The target is an Alphaproteobacteria protein annotated as RNA signal recognition particle, possibly a single domain of it.

Target sequence: MPYFDFFLAPVADARRADYETFVATMQDQFIGYGATEVVDCWGDDVPEGKLTSLPLAVKLAEGETVAAGYVVWPSKAARDAGWAKMMSEENPGDMPFDGKRMIFGGFSEIKRTSA

Starting minibinder sequence: SKNKKEVEKLLKEEEELRKYLIKKYGADEAYNAFAFQMGIPLFSYLKYKKGKYDELDIKMLKNLIKKLKKL

Modelled complex:
Amino acid sequence: MPYFDFFLAPVADARRADYETFVATMQDQFIGYGATEVVDCWGDDVPEGKLTSLPLAVKLAEGETVAAGYVVWPSKAARDAGWAKMMSEENPGDMPFDGKRMIFGGFSEIKRTSA
Amino acid sequence: SKNKKEVEKLLKEEEELRKYLIKKYGADEAYNAFAFQMGIPLFSYLKYKKGKYDELDIKMLKNLIKKLKKL
């Protein structure tokens, strides 16, 4: 059963180009370790919210944009093995954003519909 | 086995470090840290090993602990 990692990160607008380079590198690594698809998005029309929202979830600061993305794995076992192999590397590189505000979680696919 | 004893020792070290970080920063801030979140898939992976650990498994745990200590 396909398995997803979803993430949100607050990224300074001035660091967008660095972020794009970073995610391109990370996508290659994810695919190399068994992911089947990786998508990264830059926030465009993201509601500010009142009780909750994507900006509130990552404690978005002035001059920042919410970046969002996901990694698809063929199974939870493949996902866990892929992340474990990435953990064996000592220097995965610097993140061009505040990693303490990054939100990340694993999700089992319920249903997928395609056009 | 020797590897199993080492992994069990490292898992105990990680657990104590995790408790310390939660106490120091609070649960919300500790769980948001990317290094802390990386441990979740690793522990699930190690469960699939069913106690048959190798040197790579030991290296992965040591790297996790090293990253957590930098928080």

All structures and binding outcomes here are computed predictions, not experimental measurements.

Q: The starting binder has no reliable placement on the target, so its contacts are unknown. What does mutating it with Y45N/L56Y do?

A: The candidate ranks lower and is set aside. It cannot be placed reliably either, so no contact explains the result.

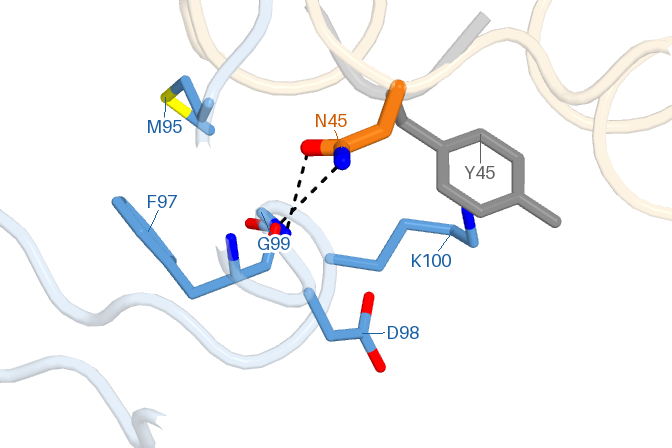
Y45N near target M95, F97 and K100, with the old binder laid onto the new pose; close-ups show old side chains gray, new ones orange and target residues blue. In every panel, a dashed line is a polar contact in that particular model; only those that persist from model to model count as bonds in the text.

Q: What about F34S/Y45M, at two helix 3 positions with no known partners yet?

A: The calculation disfavors it, and the start remains the working design. Placement is still uncertain, though removing two aromatic rings may cost useful packing surface.

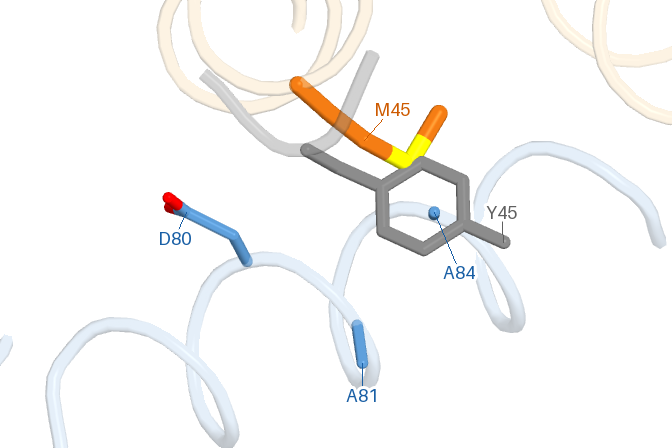
Y45M with target D80, A81 and A84.

Q: How does L56K/K67M fare in helix 4, where the original contacts are also unknown?

A: It is predicted to be advantageous and becomes the working design. The binder now has a defined pose, with its M67 against target M87 and its K56 grazing target S88. The nonpolar contact between methionines may anchor the helix, but neither mutation is tested alone.

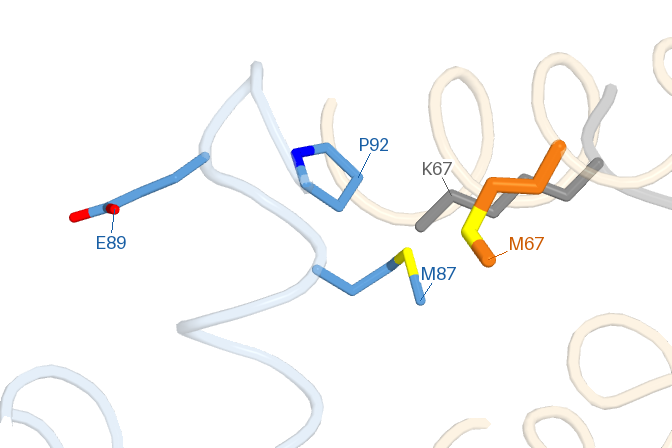
K67M with target M87, E89 and P92.

Q: Binder K59 rests on target S88, and binder L64 brushes target M87. What follows from K59L/L64K?

A: The candidate ranks far lower and is dropped. The defined pose disappears, perhaps because a charge at 64 suits its nonpolar surroundings poorly, or because leucine at 59 suits polar ones poorly.

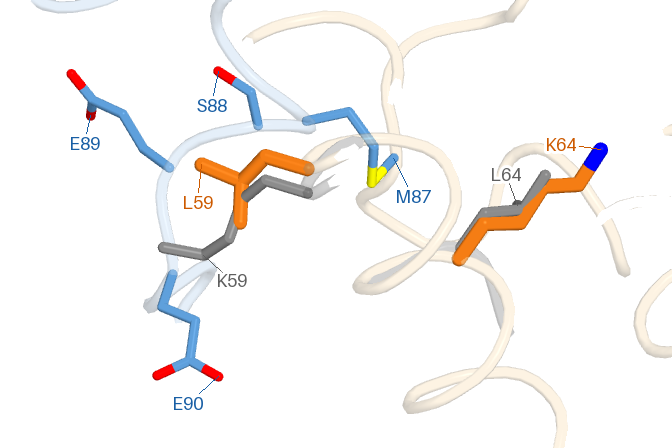
K59L/L64K laid onto the earlier design's pose, beside target M87, S88, E89 and E90.

Q: Binder E8, I58 and L71 make no lasting contact with the target. Does E8K/I58V/L71F matter?

A: It is predicted to be beneficial, and all three mutations are kept. Binder F71 lies against target K100, while K8 and V58 stay out of contact. Hydrogen bonds also appear from binder N32 to the target K100 backbone and from binder Y48 to target D80. The ring may help by covering lysine's hydrocarbon stem, though its share is not isolated.

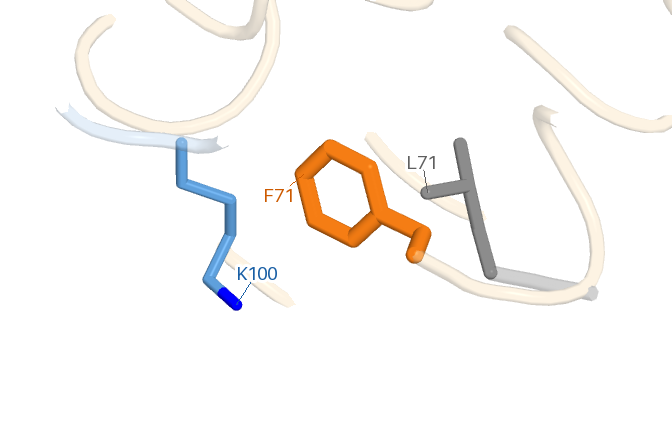
L71F with target K100.

Q: Binder N32 hydrogen-bonds to the target K100 backbone, and binder L42 nestles among target W83, A84 and M87. What does N32S/L42Y do?

A: It is predicted to be severely damaging and is discarded. No dependable pose remains. Tyrosine may be too bulky and polar for that hydrophobic patch, and serine too short to keep the hydrogen bond.

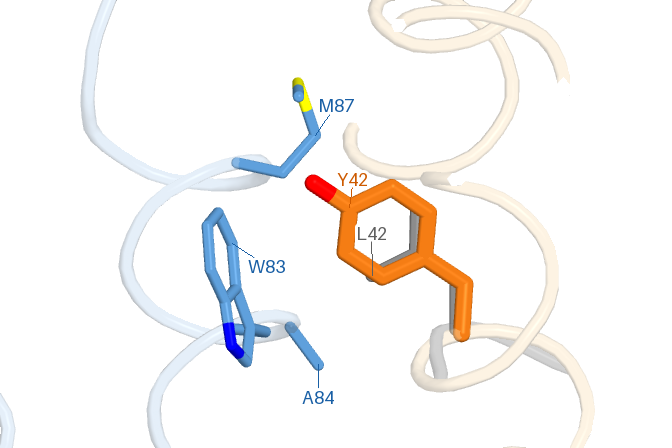
L42Y with target W83, A84 and M87.

Q: Binder S44 hydrogen-bonds to target K76 and D80, while binder K50 sits in a loop without a steady partner. How does S44R/K50G compare?

A: It ranks lower, leaving the working design unchanged. Binder R44 forms a salt bridge with target D80 but approaches the target's positive K76 and R79. Elsewhere, helix 4 gains polar contacts, while binder N32 loses its hydrogen bond and binder P41 leaves target W83. These mixed changes do not settle the cause; glycine may make the loop too flexible.

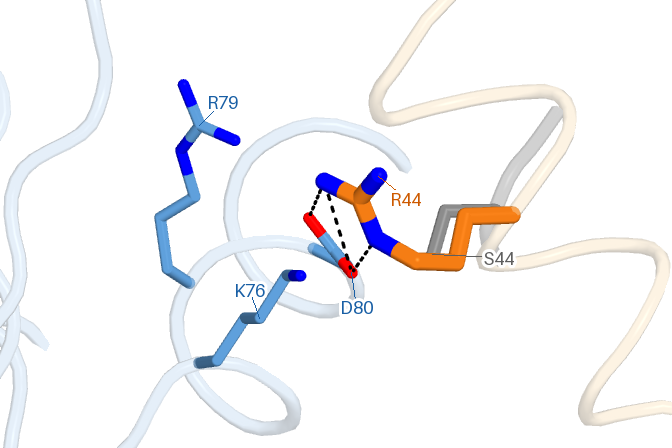
S44R with target K76, R79 and D80.

Q: Binder A33 skims target G99 and K100, binder Q37 leans on target F104, and binder M67 meets target M87. What comes of A33I/Q37L/M67G?

A: The candidate is expected to be a much weaker binder and is not kept. Its placement becomes uncertain. Glycine removes the methionine contact and may destabilize helix 4, although the other mutations could contribute.

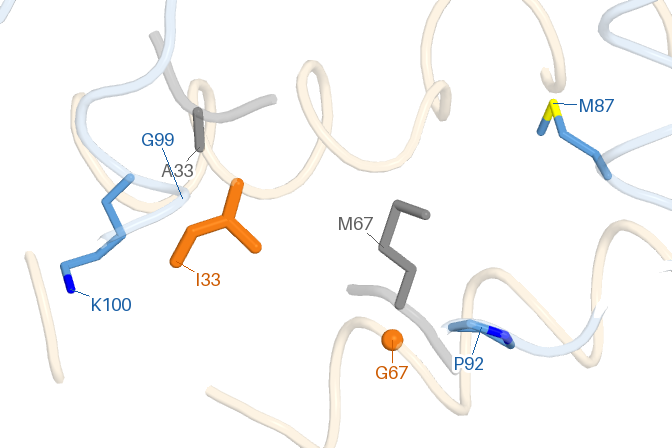
A33I/M67G with target M87, P92, G99 and K100.

Q: Binder G39 has no regular target partner, and binder S44 still bonds to target K76 and D80. What happens with G39R/S44R?

A: The calculation favors it, and both arginines join the working design. Binder R44 again pairs with target D80, while R39 makes no lasting contact. As with S44R/K50G, binder K59 gains a salt bridge to target E90, and binder N63 a hydrogen bond to the target E89 backbone. Such similar interfaces suggest that the accompanying mutation makes the difference: replacing a helical glycine may steady the fold, whereas adding one to the loop may loosen it.

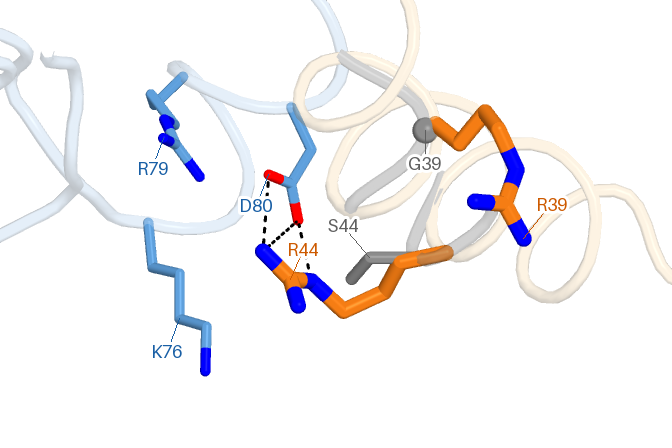
G39R/S44R with target K76, R79 and D80.

Q: Binder Y48 touches and hydrogen-bonds to target D80; binder V7 and K50 have no stable contacts. What is the effect of V7I/Y48E/K50G?

A: It is predicted to be strongly deleterious and is rejected. Binder E48 puts a negative charge near target D80, while I7 and G50 remain unengaged. Repulsion in this pose, a looser loop, or both may be responsible.

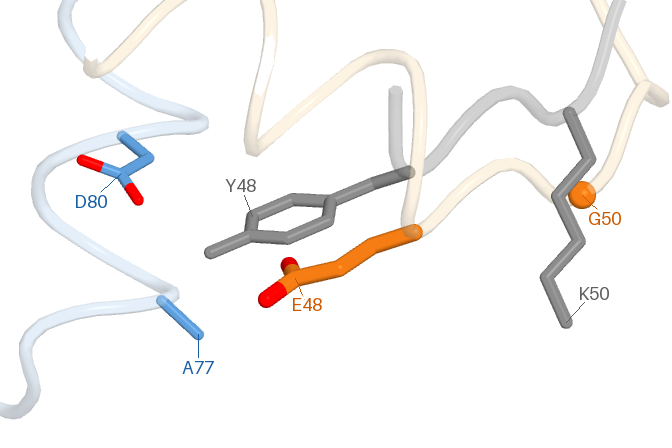
Y48E/K50G with target A77 and D80.

Q: Binder F34 sits against target W83, M102 and F104, with a backbone hydrogen bond to target G99. Binder P41 touches target D80, and binder K70 forms a salt bridge with target D94. How does F34W/P41F/K70Y do?

A: It ranks much lower and is abandoned. The binder no longer docks convincingly. Larger rings at 34 and 41 may crowd the interface, and tyrosine cannot preserve the salt bridge.

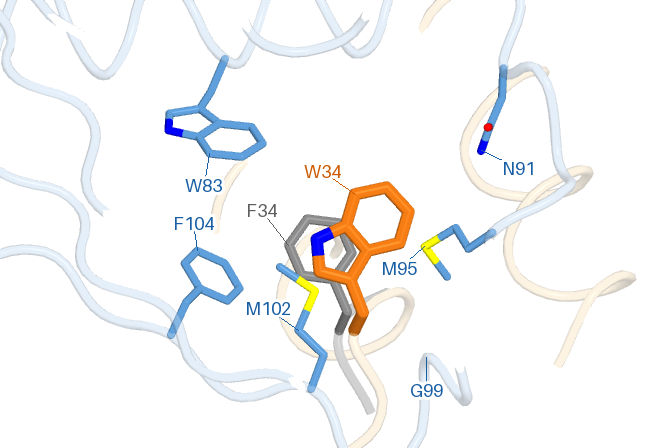
F34W with target W83, G99, M102 and F104.

Q: Binder E29 and F71 both contact target K100. Binder N63 touches target M87 and hydrogen-bonds to the backbones of target M87 and E89. What does E29L/N63T/F71V bring?

A: The calculation disfavors it, so the working design stands. Binder L29 and V71 lose touch with target K100. Binder T63 keeps the bond to target M87 and reaches target P92, but misses target E89; the binder K59 salt bridge also goes. These losses probably outweigh the added packing.

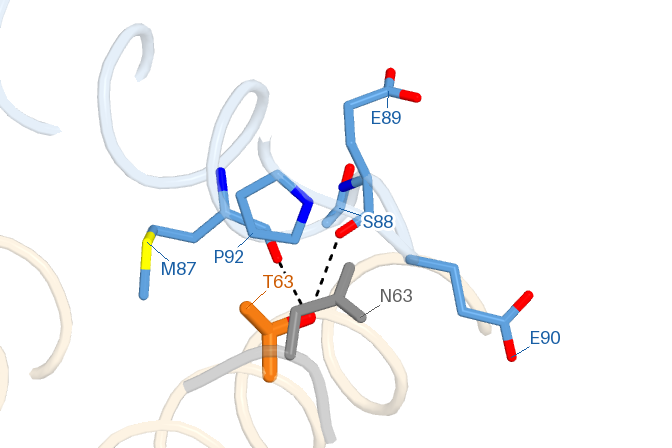
N63T with target M87, E89 and P92.

Q: Binder F34 occupies the patch of target W83, M102 and F104, binder Q37 adjoins target F104, and binder R44 pairs with target D80. What about F34M/Q37F/R44S?

A: This is expected to be a weaker binder and is not adopted. Neither M34 nor F37 holds a steady contact, and binder M38 leaves target F104. Binder S44 regains hydrogen bonds to target K76 and D80. Lost packing around the target's aromatic rings is a plausible cost, alongside lost salt bridges at binder positions 44 and 59.

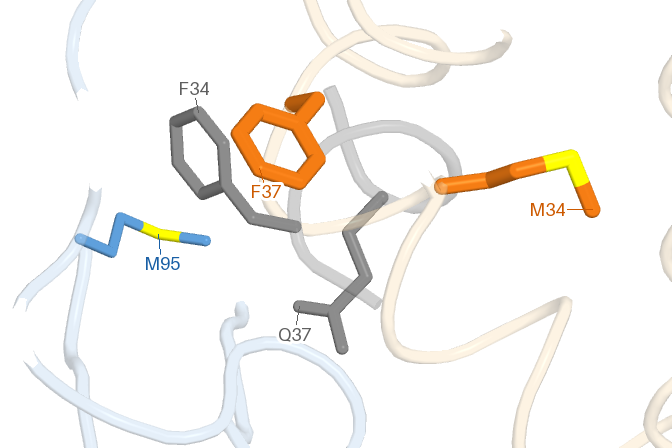
F34M/Q37F near target M95, with the old binder laid onto the new pose.

Q: Binder A33 contacts target K100, binder I40 has no steady partner, and binder Y48 bonds to target D80. Where does A33N/I40K/Y48E land?

A: It ranks higher and becomes the working design. None of the new side chains holds a target contact, though binder R44 now also presses against target D80. The contacts do not readily explain the gain. Unlike in V7I/Y48E/K50G, binder E48 is not held near target D80, suggesting that its effect depends on the accompanying mutations.

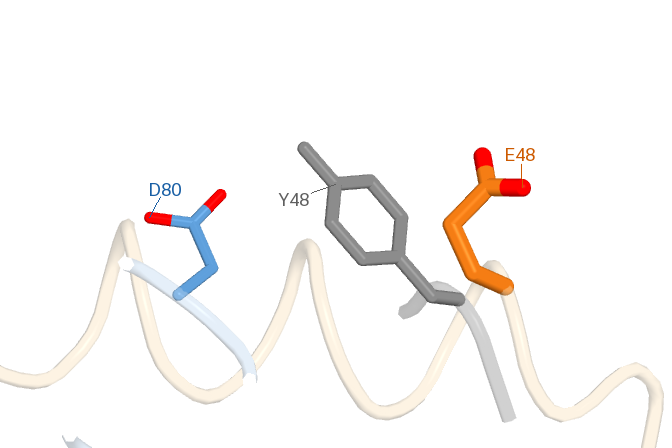
Y48E with target D80.

Q: Binder R44 lies against target K76 and D80, while binder K40 and V58 lack lasting contacts. What if K40I/R44S/V58I restores the starting residues?

A: The change is predicted to be damaging and is not carried forward. Binder S44 trades the salt bridge for hydrogen bonds to target K76 and D80. Binder M38 shifts from target F104 to M87, and binder N63 loses its bond to target E89. Arginine may help seat the whole binder, though this candidate does not isolate it.

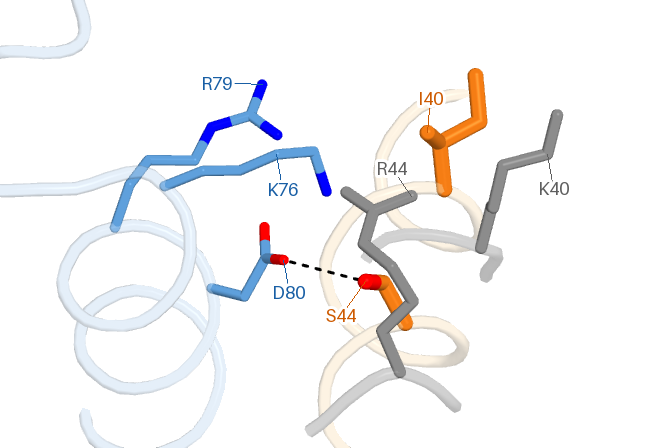
K40I/R44S with target K76, R79 and D80.

Q: Binder I22 has no steady contact, binder Q37 meets target F104, and binder N63 bonds to the target backbone at M87 and E89. How does I22L/Q37F/N63R fare?

A: The calculation strongly disfavors it, and it is dropped. Binder L22 stays unengaged, F37 covers target F104 and G105, and R63 bonds to the target backbone at M86 and E89. These contacts hardly explain so large a fall. As in the other Q37F candidate, binder M38 loses target F104, so the ring may disturb neighboring packing.

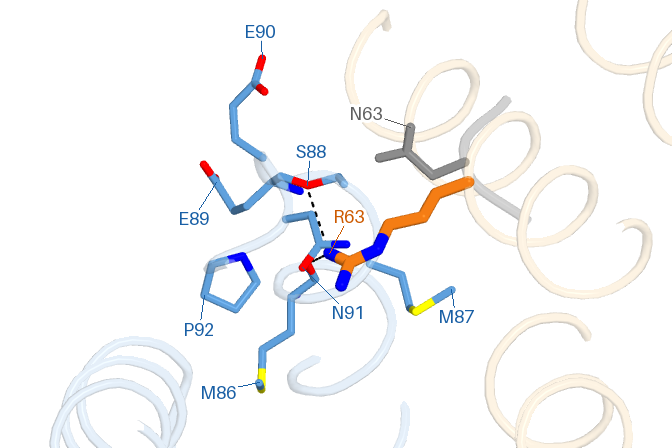
N63R with target M86, M87 and E89.

Q: Binder P41 grazes target R79 and D80, binder L42 contacts target W83, A84 and M87, and binder M60 spans target A84, M87 and S88. What results from P41S/L42V/M60Y?

A: It ranks far lower and is set aside. Binder S41 gains a hydrogen bond to target D80, but V42 reaches only target A84, and Y60 exchanges target M87 for K85. Binder N63 also loses its bond to target E89. The new polar contact probably cannot repay the thinner hydrophobic packing.

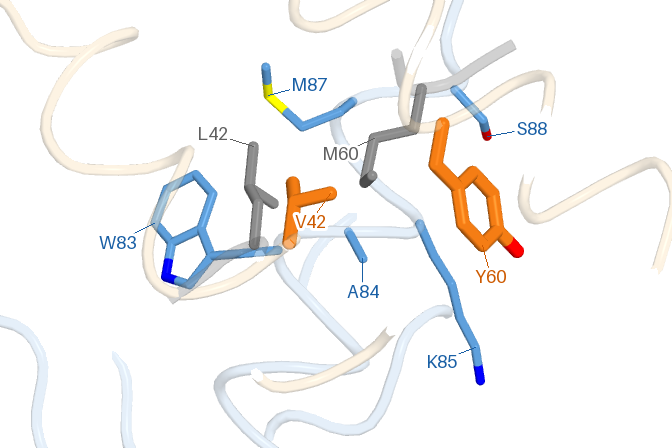
L42V/M60Y with target W83, A84, K85, M87 and S88.

The best design overall carries E8K/A33N/G39R/I40K/S44R/Y48E/L56K/I58V/K67M/L71F. It ranks far higher than the start and has a confidently predicted interface.

Final sequence: SKNKKEVKKLLKEEEELRKYLIKKYGADEAYNNFAFQMRKPLFRYLKEKKGKYDEKDVKMLKNLIKMLKKF

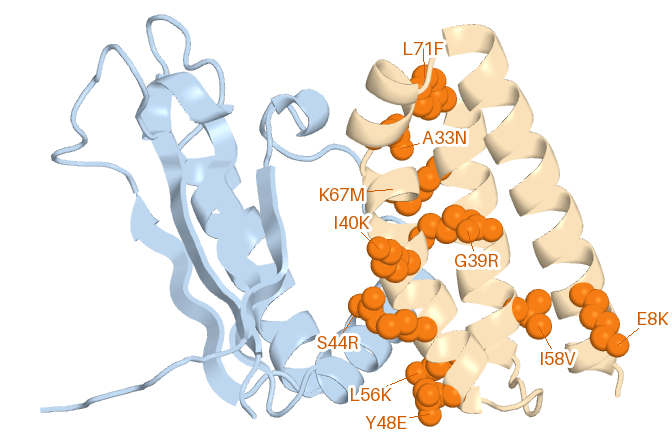
The final complex, with the target pale blue, the binder pale orange and side chains that differ from the start as orange spheres.

The predictions favor a binder whose helices 3 and 4 cover the hydrophobic surface of target W83, A84, M87, M102 and F104. On the binder, that means phenylalanine at 34, leucine at 42 and flexible methionines at 38, 60 and 67. Binder Q37 borders this core at target F104, and binder Y45 at target D80, A81 and A84.

Around the core, they favor arginine at binder 44 to pair with target D80 despite nearby positive charges, lysine at 59 beside target S88, and asparagine at 63 to hydrogen-bond to the target backbone at M87 and E89.

Because every candidate combines mutations, preferences at single positions remain inferences. With that caution, the predictions argue against resizing binder 34 or 42, placing aromatic rings at 37 or 60, replacing the asparagine at 63, putting lysine at 64, or introducing glycine at 50 or 67.